Side-chain changes in a nanobody against a mycobacterial DUF35 protein

The target, a DUF35 domain-containing protein from Mycobacteriaceae: MTAPDRPTIDADGQAWWSATQDRRLLVNACRSCGRKSLYARPFCPHCWAEDVELAPATGRARLYTWSVIHHNAAPFDTRTPYVLAMVDLEEGPRLMTVVENCRVEDLRADMQLVIAFRDDEDGFVVPVFRPAAD

The starting nanobody: AVQLQASGGGFVQPGGSLRLSCAASGFTSPFEFMNWFRQAPGKEREFVSEIIIHFGETYYADSVKGRFTISRDNSKNTVYLQMNSLRAEDTATYYCAKEVKRGAILGGEIFWGQGTQVTVSS

Folding the sequences together gives this model.
């Protein structure tokens, strides 16, 4: 049985994925327009400038929307139920992730979240989001 | 095997409209993203639009924002690209792609459909 959370890494994703294994979150920062994006691309998706670089993100986010996944097809069914979410990073990019350590009834729009790095089987590090401590 | 069938390309005058369709073999995971890319001769493939199937969230390249609209019909396993106010620089082969994310945030396989030609000329 293969681990369902393990990504296939291409050349564009290598630096981002390596940082994740070191428990760091990176975003693409455009030097021309200042906008951020999550995925490593050779150009800014906002202004087309080819002057982008990976930069550290704080890991703070706000919950935008979510869905509780109770049933899923393999290989994703081994972690149901889980909270699939879209979150807005403090730096601006919106990303899809999972939210852990929160009861479903406590989920609220705009609640504060912080990135966490979960160790899975085989030692792979998975970035997830959890409620921020008060 | 994932199969993607893109259609709807053609020849259109500047200012005109076209609607591209991409039929997929099904959406089996909440981690599935559908994308449109395009490639003009002699240029690298460029991102056009993306939809996150589960949430319906949409994203656009700045060059097409306000003119193109991506949408889905999950009952038909189909994604559309409505292209309005077409310009000569929109001439390209348009590709749909399905990305299945693995893990919580990033990484995954991308599956490409066959391209459909869009030509904008007077």
């Amino acid at each position: 049985m293969t681990a369902p959370d393990r990504p296939t890494i291409d050349a564009d994703g290598q630096a981002w994925w390596s940082a994740t294994q070191d428990r760091r979150l990176l975003v693409n920062a455009c030097r021309s327009c200042g906008r951020k994006s999550l995925y490593a691309r050779p150009f800014c998706p906002h202004c087309w400038a080819e002057d982008v670089e990976l930069a550290p993100a704080t890991g703070r986010a706000r919950l935008y929307t979510w869905s509780v996944i109770h049933h899923n097809a393999a290989p994703f069914d081994t972690r149901t139920p889980y909270v699939l979410a879209m979150v807005d990073l403090e730096e601006g990019p919106r990303l899809m992730t999972v939210v852990e350590n929160c009861r479903v009834e406590d989920l609220r729009a705009d609640m504060q979240l912080v990135i966490a790095f979960r160790d899975d089987e085989d030692g792979f590090v998975v970035p997830v989001f959890r409620p921020a401590a008060d | 095997a994932v199969q993607l069938q893109a259609s709807g390309g053609g020849f259109v005058q500047p200012g005109g409209s076209l609607r591209l369709s991409c039929a997929a073999s099904g959406f089996t995971s909440p981690f599935e993203f559908m994308n449109w890319f395009r490639q003009a001769p002699g240029k690298e493939r460029e991102f056009v639009s993306e939809i996150i199937i589960h949430f319906g969230e949409t994203y656009y390249a700045d060059s097409v924002k306000g003119r193109f609209t991506i949408s889905r019909d999950n009952s038909k396993n189909t994604v559309y690209l409505q292209m309005n106010s077409l310009r000569a620089e929109d001439t390209a082969t348009y590709y749909c792609a399905k990305e299945v994310k693995r893990g919580a945030i990033l990484g995954g396989e991308i599956f490409w459909g066959q391209g459909t030609q869009v030509t904008v000329s007077s």

The site spans target strands bearing Leu84, Met86 and Met96, with nearby loops and a helix bearing Trp16. The nanobody meets it with its binding loops, CDR1, CDR2 and CDR3, and some framework residues. Numbering runs sequentially along each chain and follows no antibody scheme. All structures and shifts in binding are computed predictions, untested by experiment. Each mutant is made from, and compared with, the best design so far, called the incumbent.

What does E57W, in CDR2, do?

Result: It is predicted to weaken binding. Glu57 hydrogen-bonds to target Tyr64 and forms a salt bridge with target Arg94. Tryptophan cannot supply that charge, a likely cost, though its placement is uncertain.

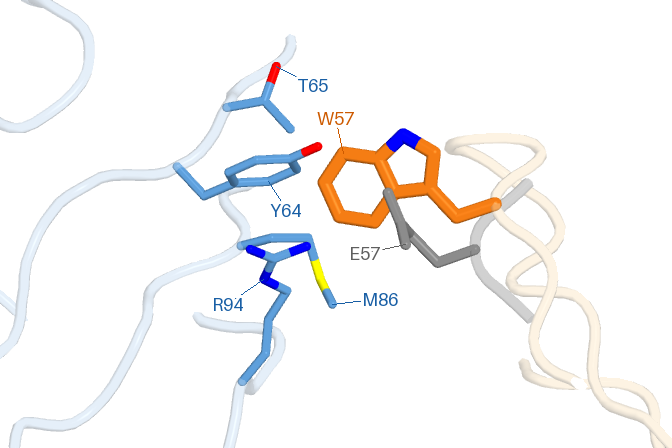
E57W beside target Tyr64 and Arg94, with the old side chain gray, the new one orange and target residues blue. Dashes in these pictures mark polar contacts in a single prediction; only those that persist from model to model count as bonds in the text.

How does E57M+A104N, in CDR2 and CDR3, fare?

Result: It ranks about level, so the incumbent stays. Met57 gives up the polar bonds but lies against target Tyr64, Met86 and Arg94, while residue 104 moves from target Thr97 to Val126. New packing may offset the losses.

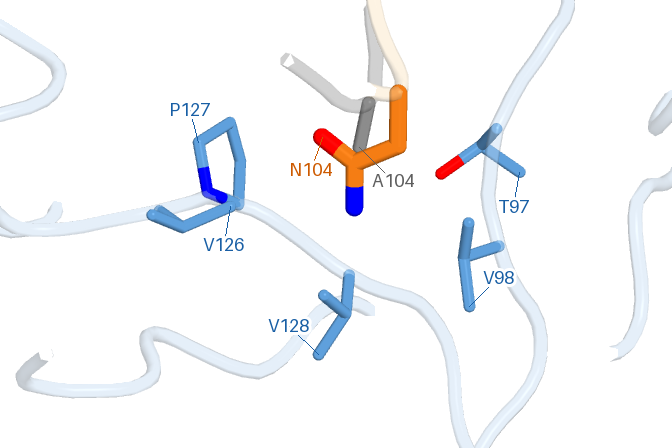
A104N with target Thr97, Val98 and Val126.

What about A104P alone?

Result: The mutant ranks higher and becomes the incumbent. Proline keeps alanine's contact with target Thr97 and adds Val98. Its ring plausibly fills more space and stiffens CDR3.

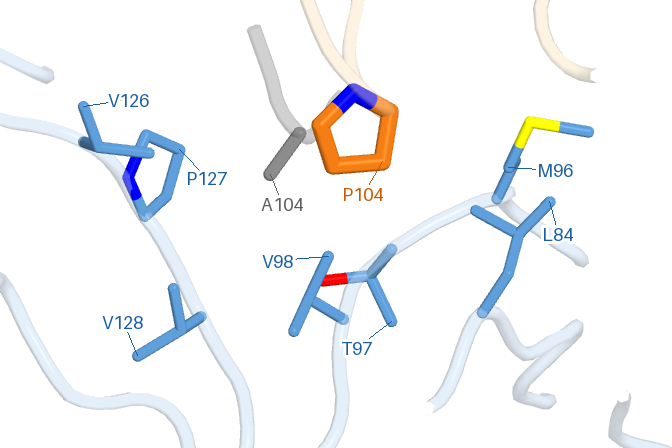
A104P with target Met96, Thr97 and Val98.

What follows from G103R, one position earlier?

Result: Binding is predicted to strengthen, and the change is kept. Glycine only grazes target Phe76, whereas arginine forms salt bridges with target Asp120 and Asp122 and rests on Phe124 and Val126. A positive charge appears to suit this acidic patch. Binder Ile105 also gains a backbone hydrogen bond with target Met96.

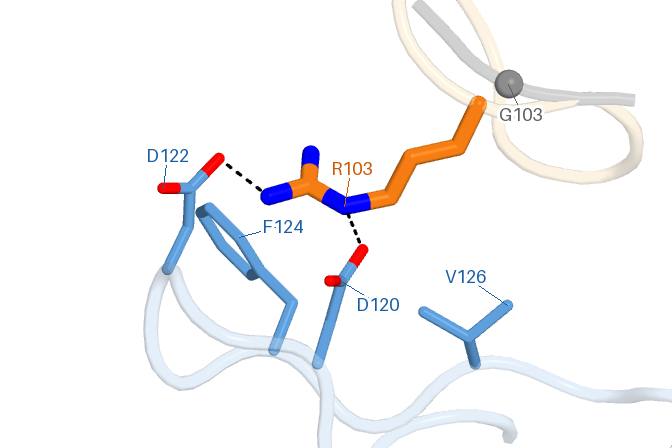
G103R with target Asp120, Asp122, Phe124 and Val126.

Where does Y59L+G107P, in CDR2 and CDR3, rank?

Result: It ranks higher, and both changes carry forward. Residue 59 is peripheral before and after, but Pro107 nestles against target Ile9, Trp16 and Tyr39, where glycine merely brushes Trp16. That nonpolar packing may help, although neither change is tested alone.

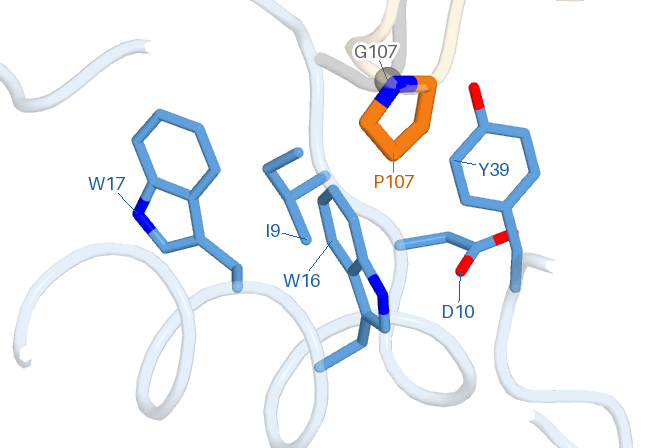
G107P with target Ile9, Trp16 and Tyr39.

How does P107W compare?

Result: This mutant ranks lower. Tryptophan trades proline's partners for target Gly13 and Ala40, and binder Ile105 loses contact with target Thr97. The larger ring probably cannot fit where proline sits.

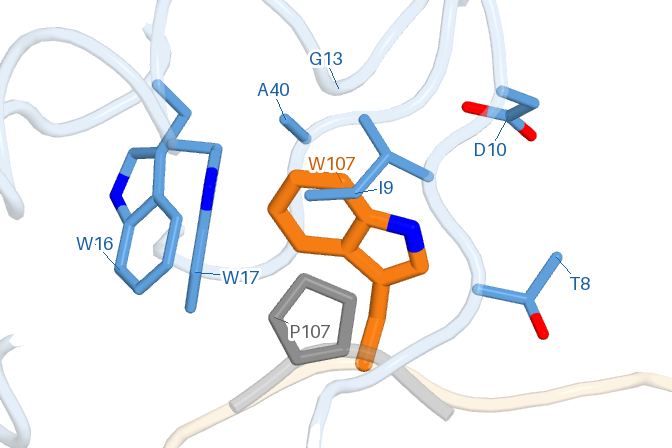
P107W with target Ile9, Gly13, Trp16 and Ala40.

What is the effect of G108K, further along CDR3?

Result: Weaker binding is predicted. Glycine hardly meets the target, while lysine brings a positive charge near target Arg41. Binder Ile105 also loses its backbone hydrogen bonds to target Tyr39 and Met96. Repulsion and a disturbed loop may outweigh new salt bridges from binder Glu50 and Glu99 to that arginine.

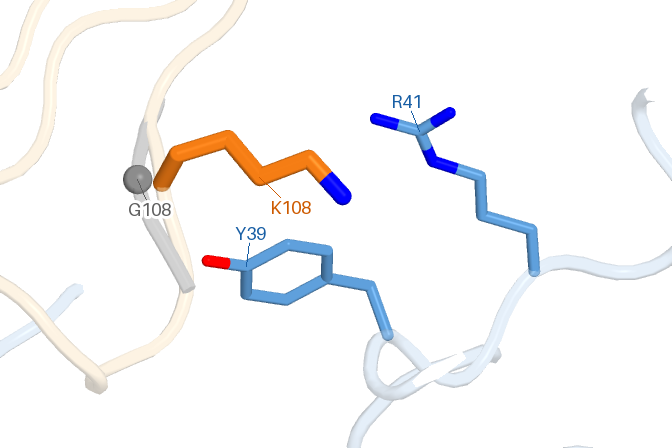
G108K with target Tyr39 and Arg41.

What happens with R102Y+P107V, both in CDR3?

Result: The pair ranks lower. Tyr102 keeps arginine's contacts with target Pro4 and Asp5 and adds Phe76, but Val107 loses proline's packing. Hydrogen bonds from binder Lys101 and Ile105 to target Tyr39 also disappear. Either change could be responsible.

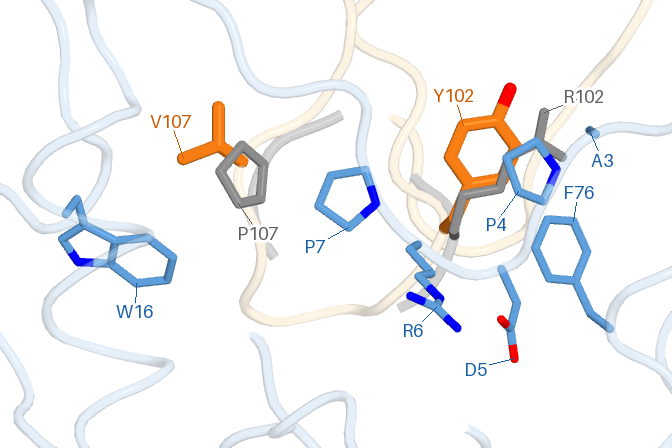
R102Y+P107V with target Pro4, Asp5, Trp16 and Phe76.

How does the design respond to F55E, in CDR2?

Result: It is predicted to weaken binding greatly. Phe55 lies across target Thr65 to Ser67, Leu84 to Met86, and Met96. Glutamate cannot be placed reliably, but burying a charge on this largely nonpolar surface is probably costly.

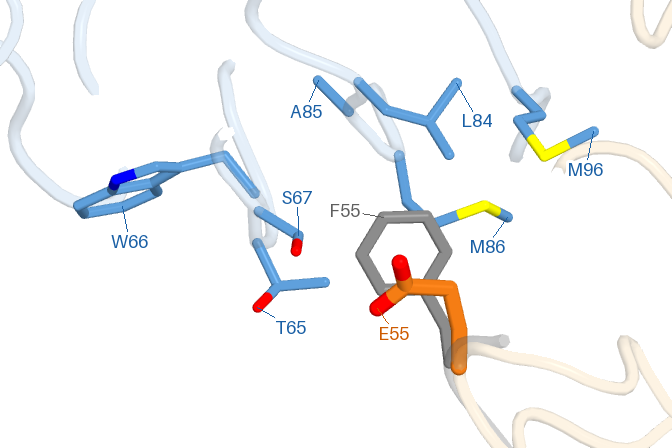
F55E laid onto the earlier design's pose, with target Trp66, Leu84, Met86 and Met96.

And F55R, with the opposite charge?

Result: It ranks far lower, again without a dependable structure. That both charges do so poorly suggests the patch favors phenylalanine's flat, nonpolar ring.

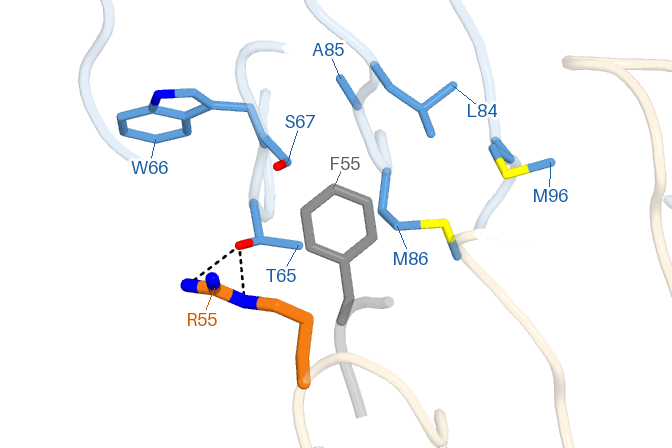
F55R with target Trp66, Leu84, Met86 and Met96.

What does F33V, in CDR1, bring?

Result: The change is predicted to strengthen binding and joins the incumbent. Valine largely gives up phenylalanine's contact with target Met96, which binder Ile52 now reaches. A smaller residue may let its neighbors settle, but the contacts do not clearly explain the gain.

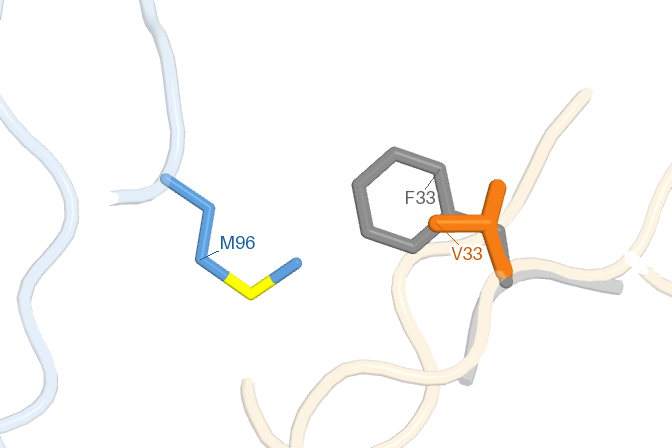
F33V with target Met96.

Where does S29M+H54T, in CDR1 and CDR2, land?

Result: It ranks lower than the incumbent. Residue 29 touches target Phe76 either way. Thr54 keeps target Leu84 but lacks histidine's hydrogen bond to Ser67, and binder Arg103 loses its bridge to target Asp122. These polar losses may explain the drop.

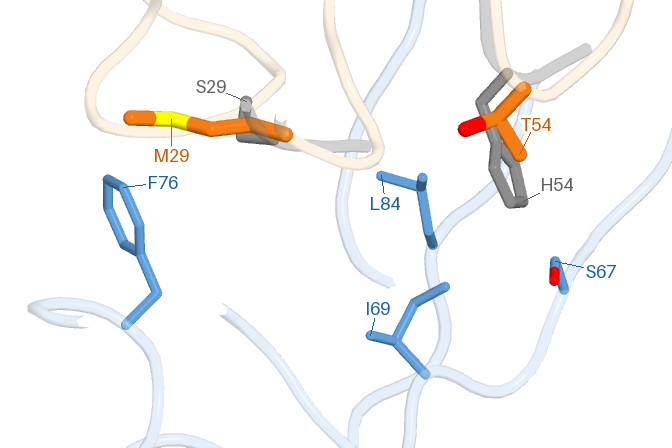
S29M+H54T with target Ser67, Phe76 and Leu84.

What comes of R102L, in CDR3?

Result: Predicted binding is essentially unchanged, and the incumbent stands. Leucine loses arginine's hydrogen bond to the backbone of target Pro4, keeps Phe76 and shifts onto target Arg6 and Pro7. The position seems tolerant.

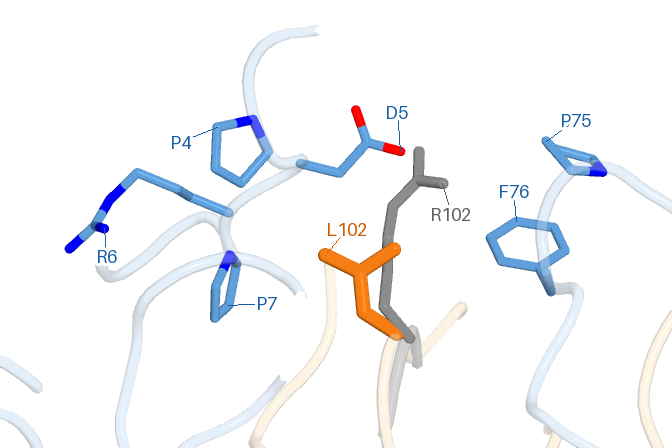
R102L with target Pro4, Arg6, Pro7 and Phe76.

How does P104N, in the same loop, fare?

Result: Much weaker binding is predicted. In the incumbent, Pro104 fits against target Leu84, Met96, Thr97 and Val98. Asparagine retains only Val98, and its new hydrogen bond to the backbone of target Pro127 apparently cannot replace the ring's packing and rigidity.

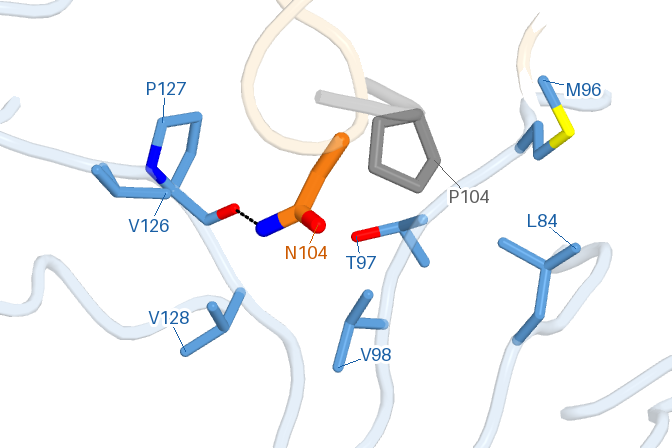
P104N with target Leu84, Met96, Val98 and Pro127.

What about F27L, in CDR1?

Result: The ranking holds about steady, and the change is not kept. Leucine preserves the contact with target Pro75 and adds Phe76, so either nonpolar residue seems adequate.

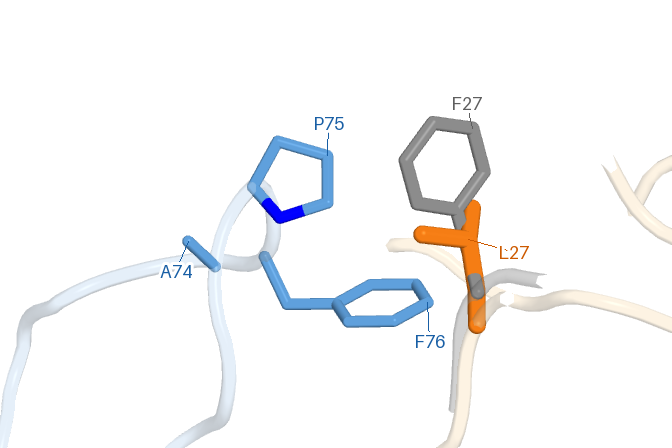
F27L with target Pro75 and Phe76.

How does F31I+P107N, in CDR1 and CDR3, compare?

Result: This combination ranks lower. Ile31 keeps phenylalanine's contacts with target Leu84 and Met96, while Asn107 retains target Tyr39 but loses Trp16. Binder Arg103 and Ile105 lose polar bonds too. The contacts point toward CDR3, without separating the changes.

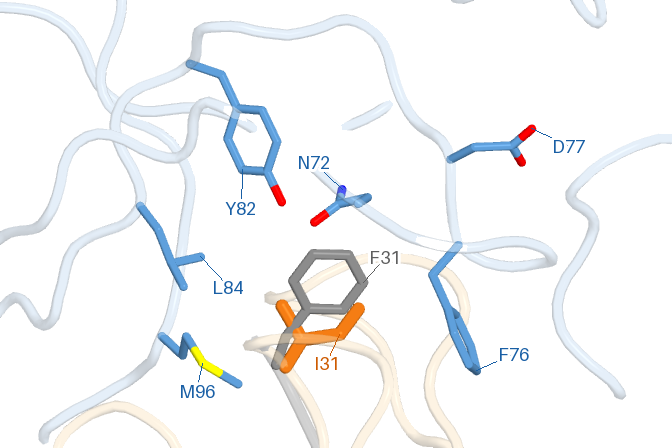
F31I with target Leu84 and Met96.

What does K101W+P104Y, within CDR3, do?

Result: It is predicted to weaken binding sharply. Trp101 touches target Tyr39 and Met96 but lacks lysine's hydrogen bond to Tyr39. Tyr104 keeps target Val98 and reaches Tyr82, leaving Leu84, Met96 and Thr97. One or both bulky rings may displace the loop.

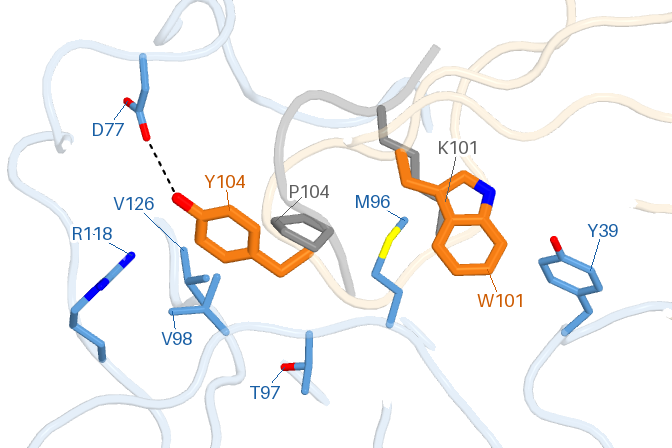
K101W+P104Y with target Tyr39, Met96, Thr97 and Val98.

The best design overall carries F33V+Y59L+G103R+A104P+G107P. It ranks far higher than the start, and its interface is predicted with confidence.

Its sequence: AVQLQASGGGFVQPGGSLRLSCAASGFTSPFEVMNWFRQAPGKEREFVSEIIIHFGETLYADSVKGRFTISRDNSKNTVYLQMNSLRAEDTATYYCAKEVKRRPILPGEIFWGQGTQVTVSS

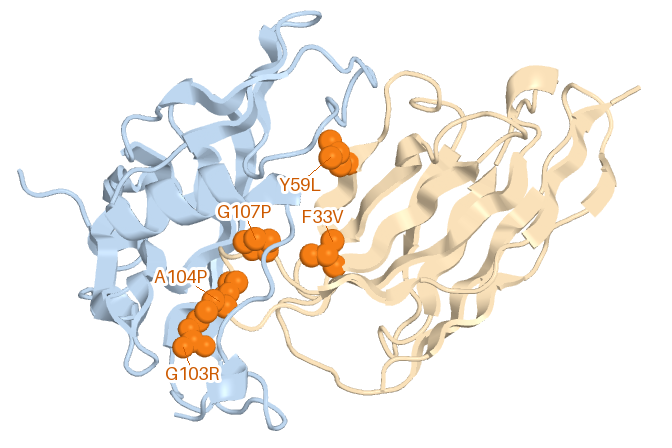
The final complex, with the target pale blue, the binder pale orange and side chains that differ from the start as orange spheres.

What, then, does this target want from a binder? The predictions favor nonpolar cover for its strands, with an aromatic ring at binder position 55 and proline at 104. They also favor Arg103 facing target Asp120 and Asp122, and a CDR3 shape that lets binder Ile105 pair its backbone with target Met96. Compact Pro107 appears to suit target Trp16 and Tyr39, and valine is preferred to phenylalanine at binder position 33.

The best design retains polar bonds through its His54, Glu57 and Lys101, though none is shown to be essential, and its positions 27 and 102 accept leucine. The predictions disfavor either charge at 55, tryptophan at 57 or 107, lysine at 108 beside target Arg41, and asparagine, or possibly tyrosine, in place of Pro104.